The target is a VRR-NUC domain-containing protein from Negativicoccus succinicivorans: MIDERDVERYLIKECEKRGWLCWKFVSPGRRGVPDRIVIRPGAVAFVEVKRKGGRVSPLQLRRIDELTRRGVAARVVKTKGDIDEMIREWESRDEV

The starting design is a 67-residue minibinder: SKEEEFKALLKYIKSGLPLEYRVALARLAIKIAKSDWNSKKMKEYVKEAKKLMKEAKKELKKEEKKQ

In silico complex, binder last:
């Protein structure tokens, strides 16, 4: 069984392979913010990391909506496969 | 490039995100810019990001006191 820390470590490792920053995101006084911020040339995305089968709370969903409504990418990933798919999308967009 | 990363963060700081996001993003932008401090352009970016962070922190403290 893969826990949340395993999913998070995979995200960090895959970003490192590509030279992308993957930093823990902390917002003072605002609960439920996404766990990670990924920064790559020309783009920023917030990533909420959950274990497989993990539930995204209503507060976490609200935080994601706050970002996406303002055009800021925010995603939920629960598995290594989710991360692979997300990165594939990002790399496809970077080629435009 | 680090300039493109910095500008991406700066864009979101100015986009009207809640003050807490702006403080956090400004701190990250400063961190990126300081990795290339010997550039005149990056020095100006650090100055701008510090100003935005200070303004957001001031507004955040003001809101917290009202609560």
């Amino acid at each position: 069984m893969i826990d949340e820390r395993d999913v998070e470590r995979y995200l960090i490792k895959e970003c490192e392979k590509r030279g992308w920053l993957c930093w823990k995101f902390v917002s003072p006084g605002r609960r439920g913010v996404p766990d990670r911020i990924v920064i790559r040339p020309g783009a920023v995305a917030f990533v909420e990391v959950k274990r497989k089968g993990g539930r995204v709370s209503p507060l976490q969903l609200r935080r994601i909506d706050e970002l996406t409504r303002r055009g800021v990418a925010a995603r939920v990933v629960k598995t290594k496969g989710d991360i692979d798919e997300m990165i594939r999308e990002w790399e496809s967009r970077d080629e435009v | 490039s680090k300039e493109e990363e910095f500008k991406a963060l700066l864009k979101y700081i100015k986009s009207g995100l809640p003050l807490e996001y702006r403080v956090a993003l400004a701190r990250l932008a400063i961190k990126i810019a300081k990795s290339d401090w010997n550039s005149k352009k990056m020095k100006e970016y650090v100055k701008e990001a510090k100003k935005l962070m200070k303004e957001a922190k001031k507004e955040l403290k003001k809101e917290e006191k009202k609560q």

The site centres on the target's strands, which offer a greasy surface of L21, W23, I37, I39 and V44. Beside it lie a target loop carrying F25 and R30, and a helix carrying E66, L67 and R70. The binder meets this face with its first two helices and the loop between them. All structures and outcomes here are computed, and none has been measured in the lab.

## Position 12

What does Y12L do in the binder's first helix? It is predicted to boost binding, and becomes the running best. Leucine touches target V44 and V72 just as tyrosine did, while binder A24 and L28 pick up target S27 and F25, respectively. The smaller side chain may let the binder settle more snugly.

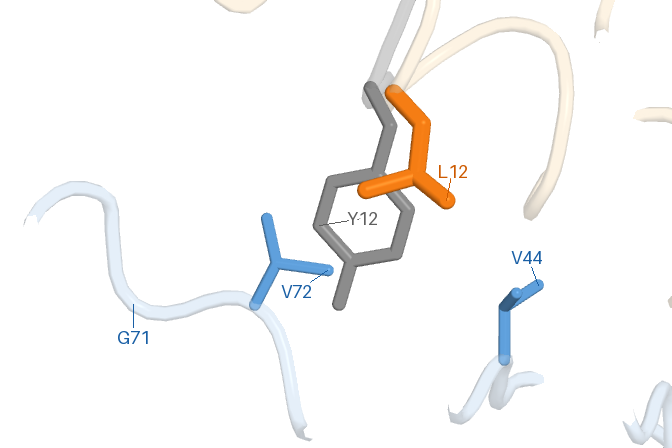
Y12L beside target V44 and V72, with the old side chain gray, the new one orange and target residues blue. The close-ups each come from a single predicted structure, whose polar contacts are dashed; the discussion ignores those that don't recur across predictions.

## Positions 5, 25 and 32

How do E5V, L25R and I32M fare together? Predicted binding diminishes sharply, and no reliable pose emerges. Binder E5 lay against target I39 and R40, and I32 against target L21, W23 and I39. Binder L25 grazed target F25, I37 and F46, plausibly a poor home for arginine's charge, though no mutation is tested alone.

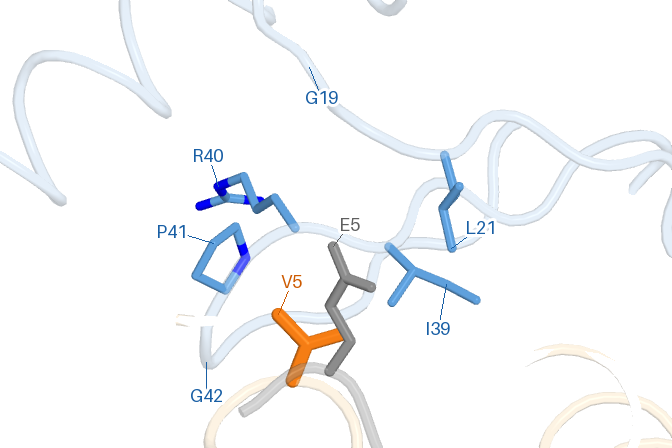
E5V near target I39 and R40, with the mutant overlaid on the earlier pose.

## Position 5

What about E5N alone? It is predicted to diminish binding. The shorter asparagine keeps target I39 but no longer reaches R40. Binder L9 also loses target V44, and I32 loses target I39, suggesting looser packing along the strands.

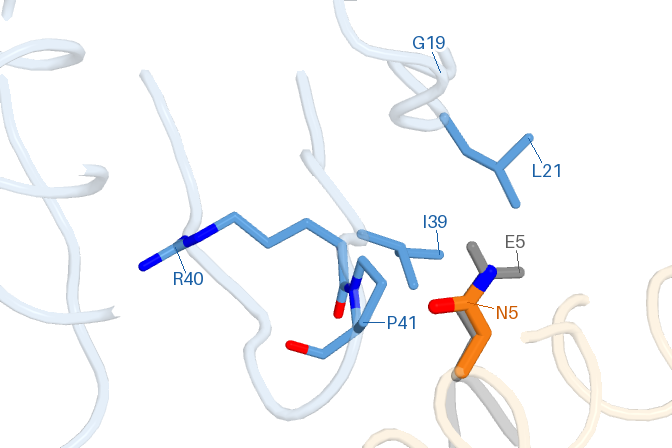
E5N near target I39 and R40.

## Position 24

What happens with A24L in the second helix? The mutation is predicted to diminish binding greatly. Leucine meets the same target F25 and S27, but binder E20 loses its backbone hydrogen bond to S27. The extra bulk may crowd this target loop.

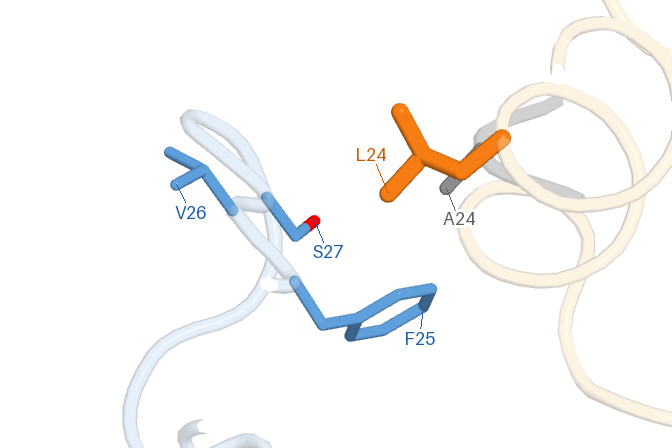
A24L beside target F25, V26 and S27.

## Positions 5 and 31

And E5I with K31R? The pair is predicted to diminish binding severely, leaving no trustworthy pose. It replaces the binder's partners for target I39 and R40 (E5) and W23 (K31). Isoleucine's branching is awkward in helices, but either mutation could be responsible.

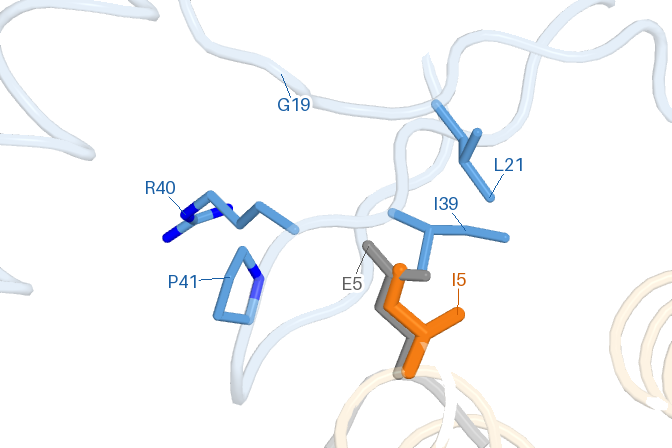
E5I near target L21, I39 and R40.

## Positions 5, 23 and 35

What comes of E5M, V23I and S35M? Together they are predicted to boost binding, giving a new running best. M5 keeps target I39 and R40 and adds L21 and P41. M35 reaches target L21 and W23, where serine had no steady contact, while binder position 23 stays off the interface. Long, flexible methionines probably cover the greasy strands better, though this mutant cannot divide the credit.

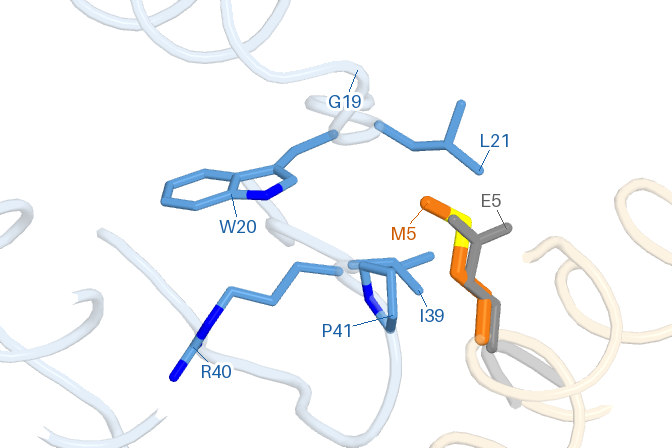
E5M among target L21, I39, R40 and P41.

## Positions 5, 24 and 31

How does the binder take M5Q, A24F and K31M? Modelled binding is greatly diminished. Q5 hydrogen-bonds to the backbone of target I39 but loses R40, and M31 stays on target W23. F24 trades target S27 for V26, while binder E20 loses its bond to S27 and L28 leaves target F25. This echoes A24L, so crowding is a suspect.

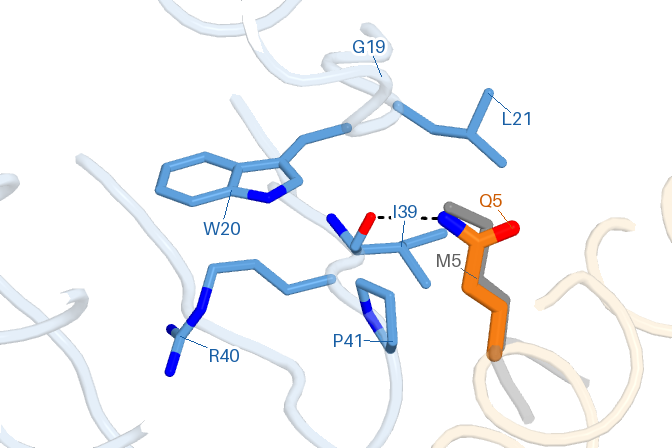
M5Q near target L21, I39 and P41.

## Positions 20, 28 and 32

What do E20W, L28Y and I32H do to the second helix? They are predicted to diminish binding heavily. W20 spreads over target S27, R30, V33 and R63 but gives up the salt bridge to R30. Y28 gains hydrogen bonds to the target backbone and loses target I37, and H32 keeps only target W23. The new contacts apparently cannot replace the charge pairing and greasy packing.

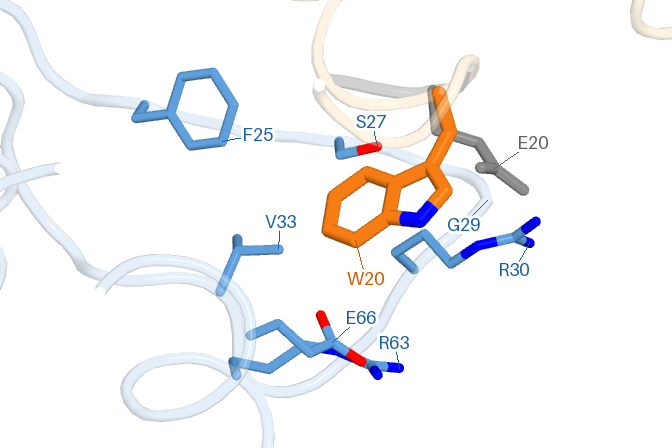
E20W near target S27, R30, V33 and R63.

## Position 18

Does P18A matter in the binder's loop? Predicted binding is essentially unchanged, so the running best stands. Proline rested on target R30, which alanine only brushes, suggesting that this contact contributes little.

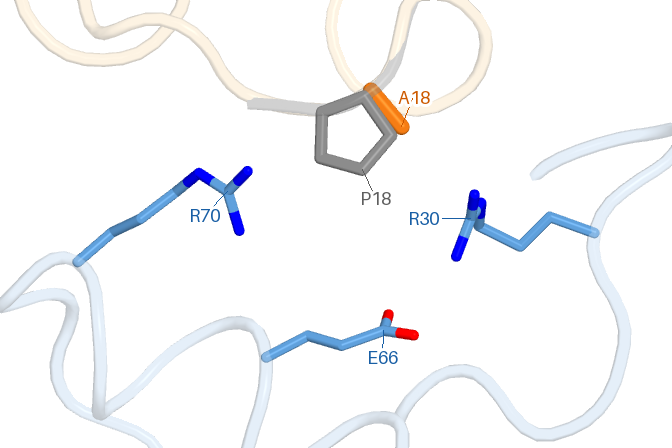
P18A near target R30.

## Positions 18, 24 and 31

What follows from P18V, A24W and K31W? The set is predicted to diminish binding drastically, with no dependable pose. The old residues touched target R30, F25 and S27, and W23, respectively. Tryptophan at binder position 24 fits the crowding idea, but is not isolated here.

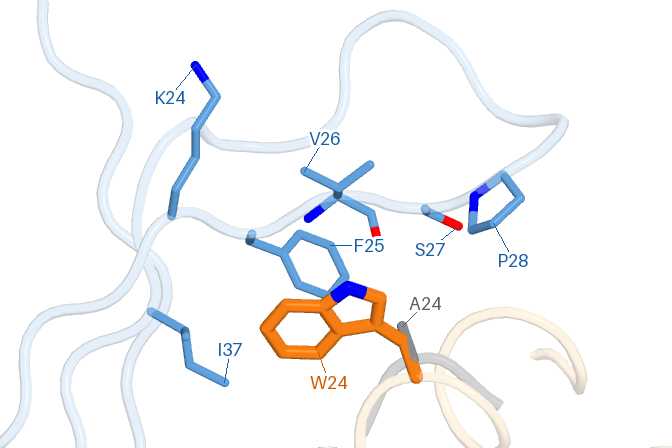
A24W near target F25, V26 and S27.

## Positions 17 and 31

How about L17W with K31I? Computed binding diminishes steeply, and the binder finds no convincing placement. L17 lay against target R70, and K31 against target W23. Tryptophan may be too large for the loop, or isoleucine a poor substitute for lysine's long chain.

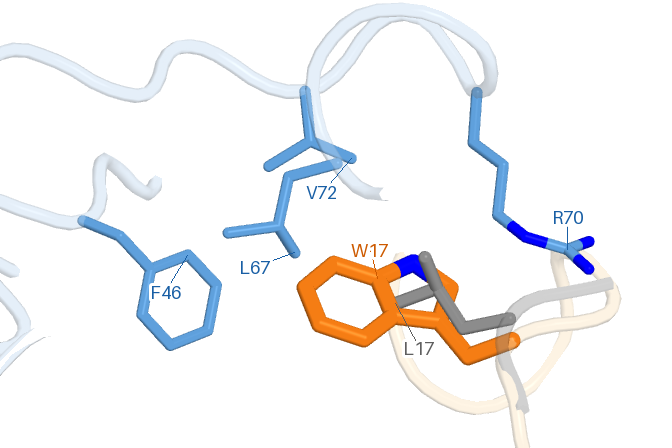
L17W near target L67, R70 and V72.

## Position 17

What does L17Y do by itself? It is predicted to diminish binding. Tyrosine keeps target R70 and adds L67, but binder G16 loses its backbone hydrogen bond to R70 and E20 stops packing against target R30. The ring seems to disturb its neighbours.

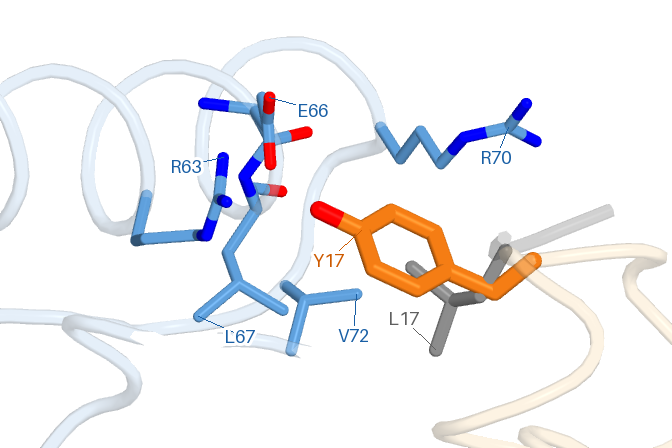
L17Y beside target L67 and R70.

## Positions 25 and 31

Where do L25F and K31A lead? To diminished predicted binding. The new phenylalanine presses on target F25, I37 and F46, which leucine only skimmed, and A31 still touches target W23. Binder A24 loses target S27. Alanine may cover W23 too thinly, but the contacts do not settle the cause.

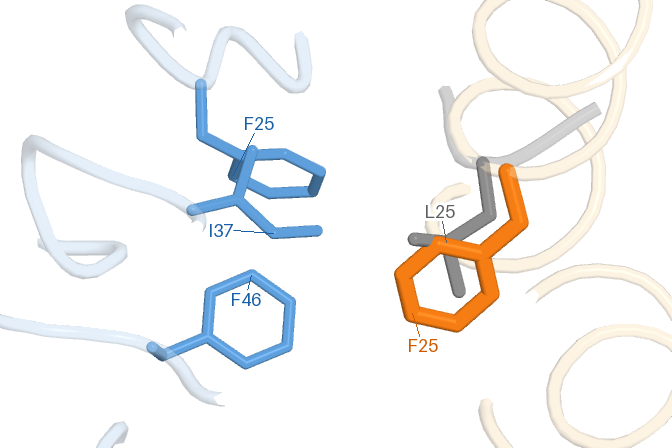
Binder L25F beside target F25, I37 and F46.

## Positions 4 and 16

What is the effect of E4K and G16D? The pair is predicted to boost binding and takes over as the running best. K4 keeps glutamate's packing on target P41 and its backbone hydrogen bond to G42. D16 retains the backbone bond to target R70 and adds packing and a salt bridge there, while binder Y21 gains a hydrogen bond to target E66. The new charge pair is a likely contributor, though neither mutation is tested separately.

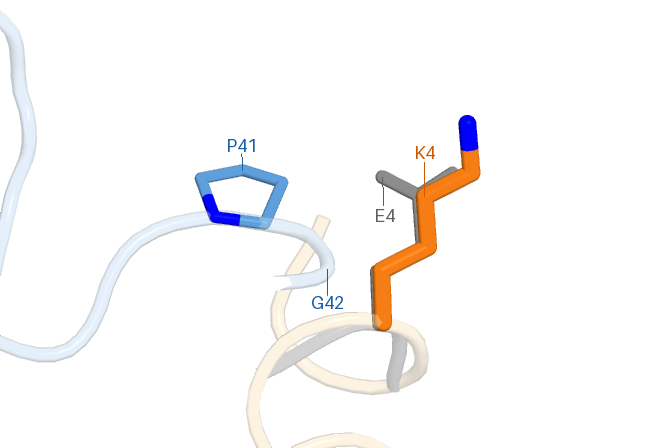
E4K beside target P41 and G42.

## Position 40

What does K40P do in the third helix? It leaves predicted binding about level and is not carried forward. Neither side chain steadily touches the target, which may explain the tolerance.

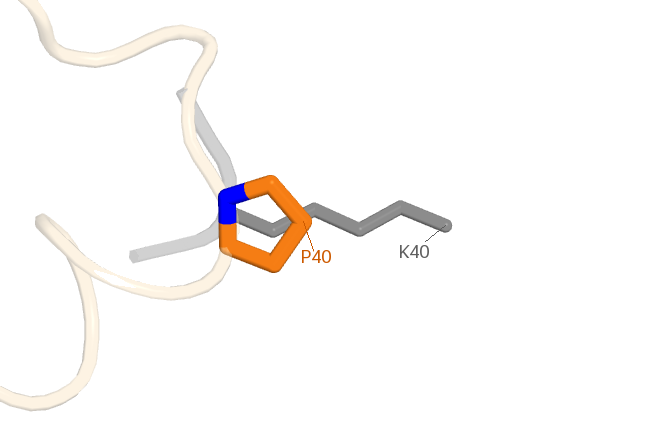
K40P, with no target residue close enough to draw.

## Position 17 beside D16

How does L17Y fare in the current running best? Here it is predicted to diminish binding greatly. Tyrosine keeps target R70 and adds V72, but binder D16 loses its salt bridge to R70 and Y21 its hydrogen bond to target E66. Again, the ring appears to cost nearby polar contacts.

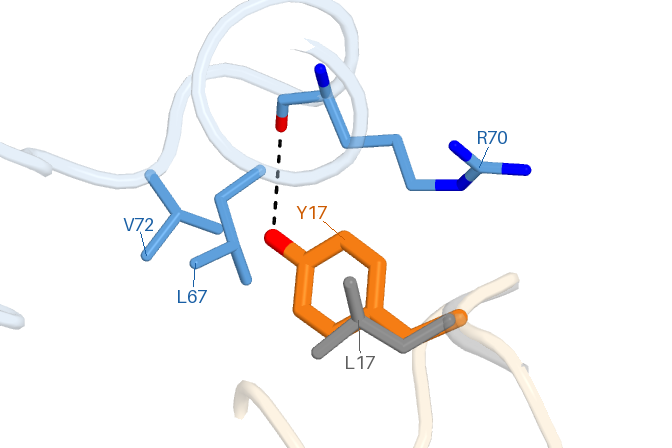
L17Y near target L67, R70 and V72.

## Positions 4, 8 and 20

What happens with K4F, A8E and E20K? Together they are predicted to diminish binding sharply. F4 loses the backbone bond to target G42, and E8 extends from target G42 and A43 onto greasy I39 and V44. K20 hydrogen-bonds to target S27 and G29 but forfeits the R30 salt bridge. Both charge repulsion and crowding could contribute.

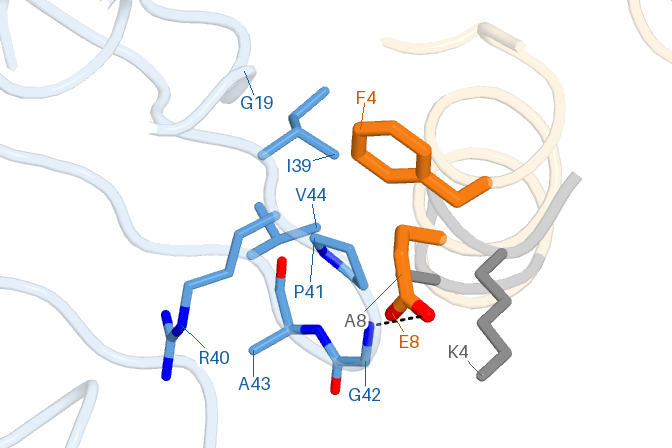
A8E and K4F near target I39, P41, G42 and V44.

## Positions 7 and 24

And K7Q with A24G? Predicted binding holds roughly steady, and the running best stays. Binder position 7 has no lasting target contact either way. Glycine only grazes target F25, where alanine packed, so a small residue appears to matter more than that contact.

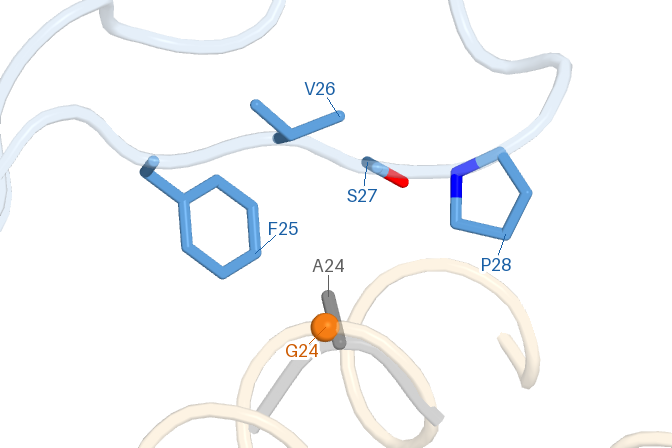
A24G near target F25, V26 and P28.

## Position 35

What does reverting with M35S do? It is predicted to diminish binding, so methionine stays. Serine loses the contact with target W23. This isolates position 35 and suggests that covering the tryptophan helps.

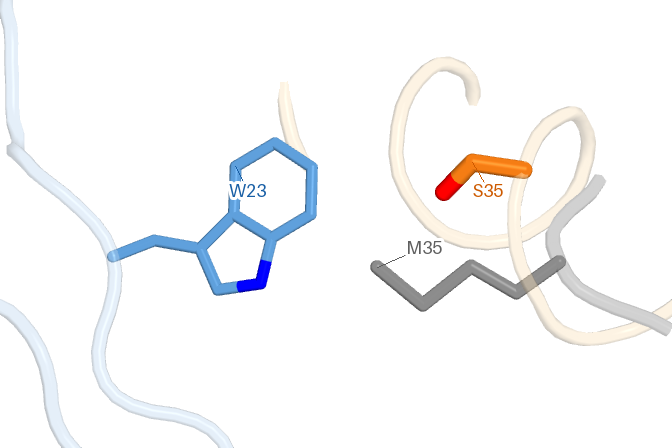
M35S beside target W23, with the old binder overlaid on the new pose.

## The final design

The overall best carries E4K, E5M, Y12L, G16D, V23I and S35M. It has a confidently modelled interface and is predicted to bind far better than the start: SKEKMFKALLKLIKSDLPLEYRIALARLAIKIAKMDWNSKKMKEYVKEAKKLMKEAKKELKKEEKKQ

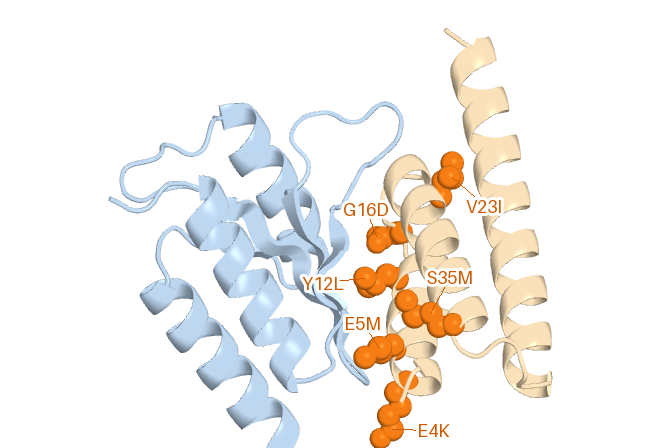
The final complex, with the target pale blue, the binder pale orange and mutated side chains as orange spheres.

## What this target wants

The predictions favor nonpolar cover for the target's strands. Binder M5, L9, L28, I32 and M35 lie across target L21, W23, I37 and I39, and leucine is preferred to tyrosine at binder position 12, against target V44 and V72. Binder Y21 sits among target F25, R30, V33 and L67, and hydrogen-bonds to E66.

At the edges, they favor acidic residues facing the target's arginines: binder D16 for R70 and E20 for R30, although neither is tested alone.

They also favor alanine or glycine at binder position 24 and leucine at 17. Avoid bulk at 24, aromatic rings at 17, asparagine at 5 and serine at 35. Every mutant that replaces binder K31 also fares worse in the predictions, but always alongside other mutations, so its role remains uncertain.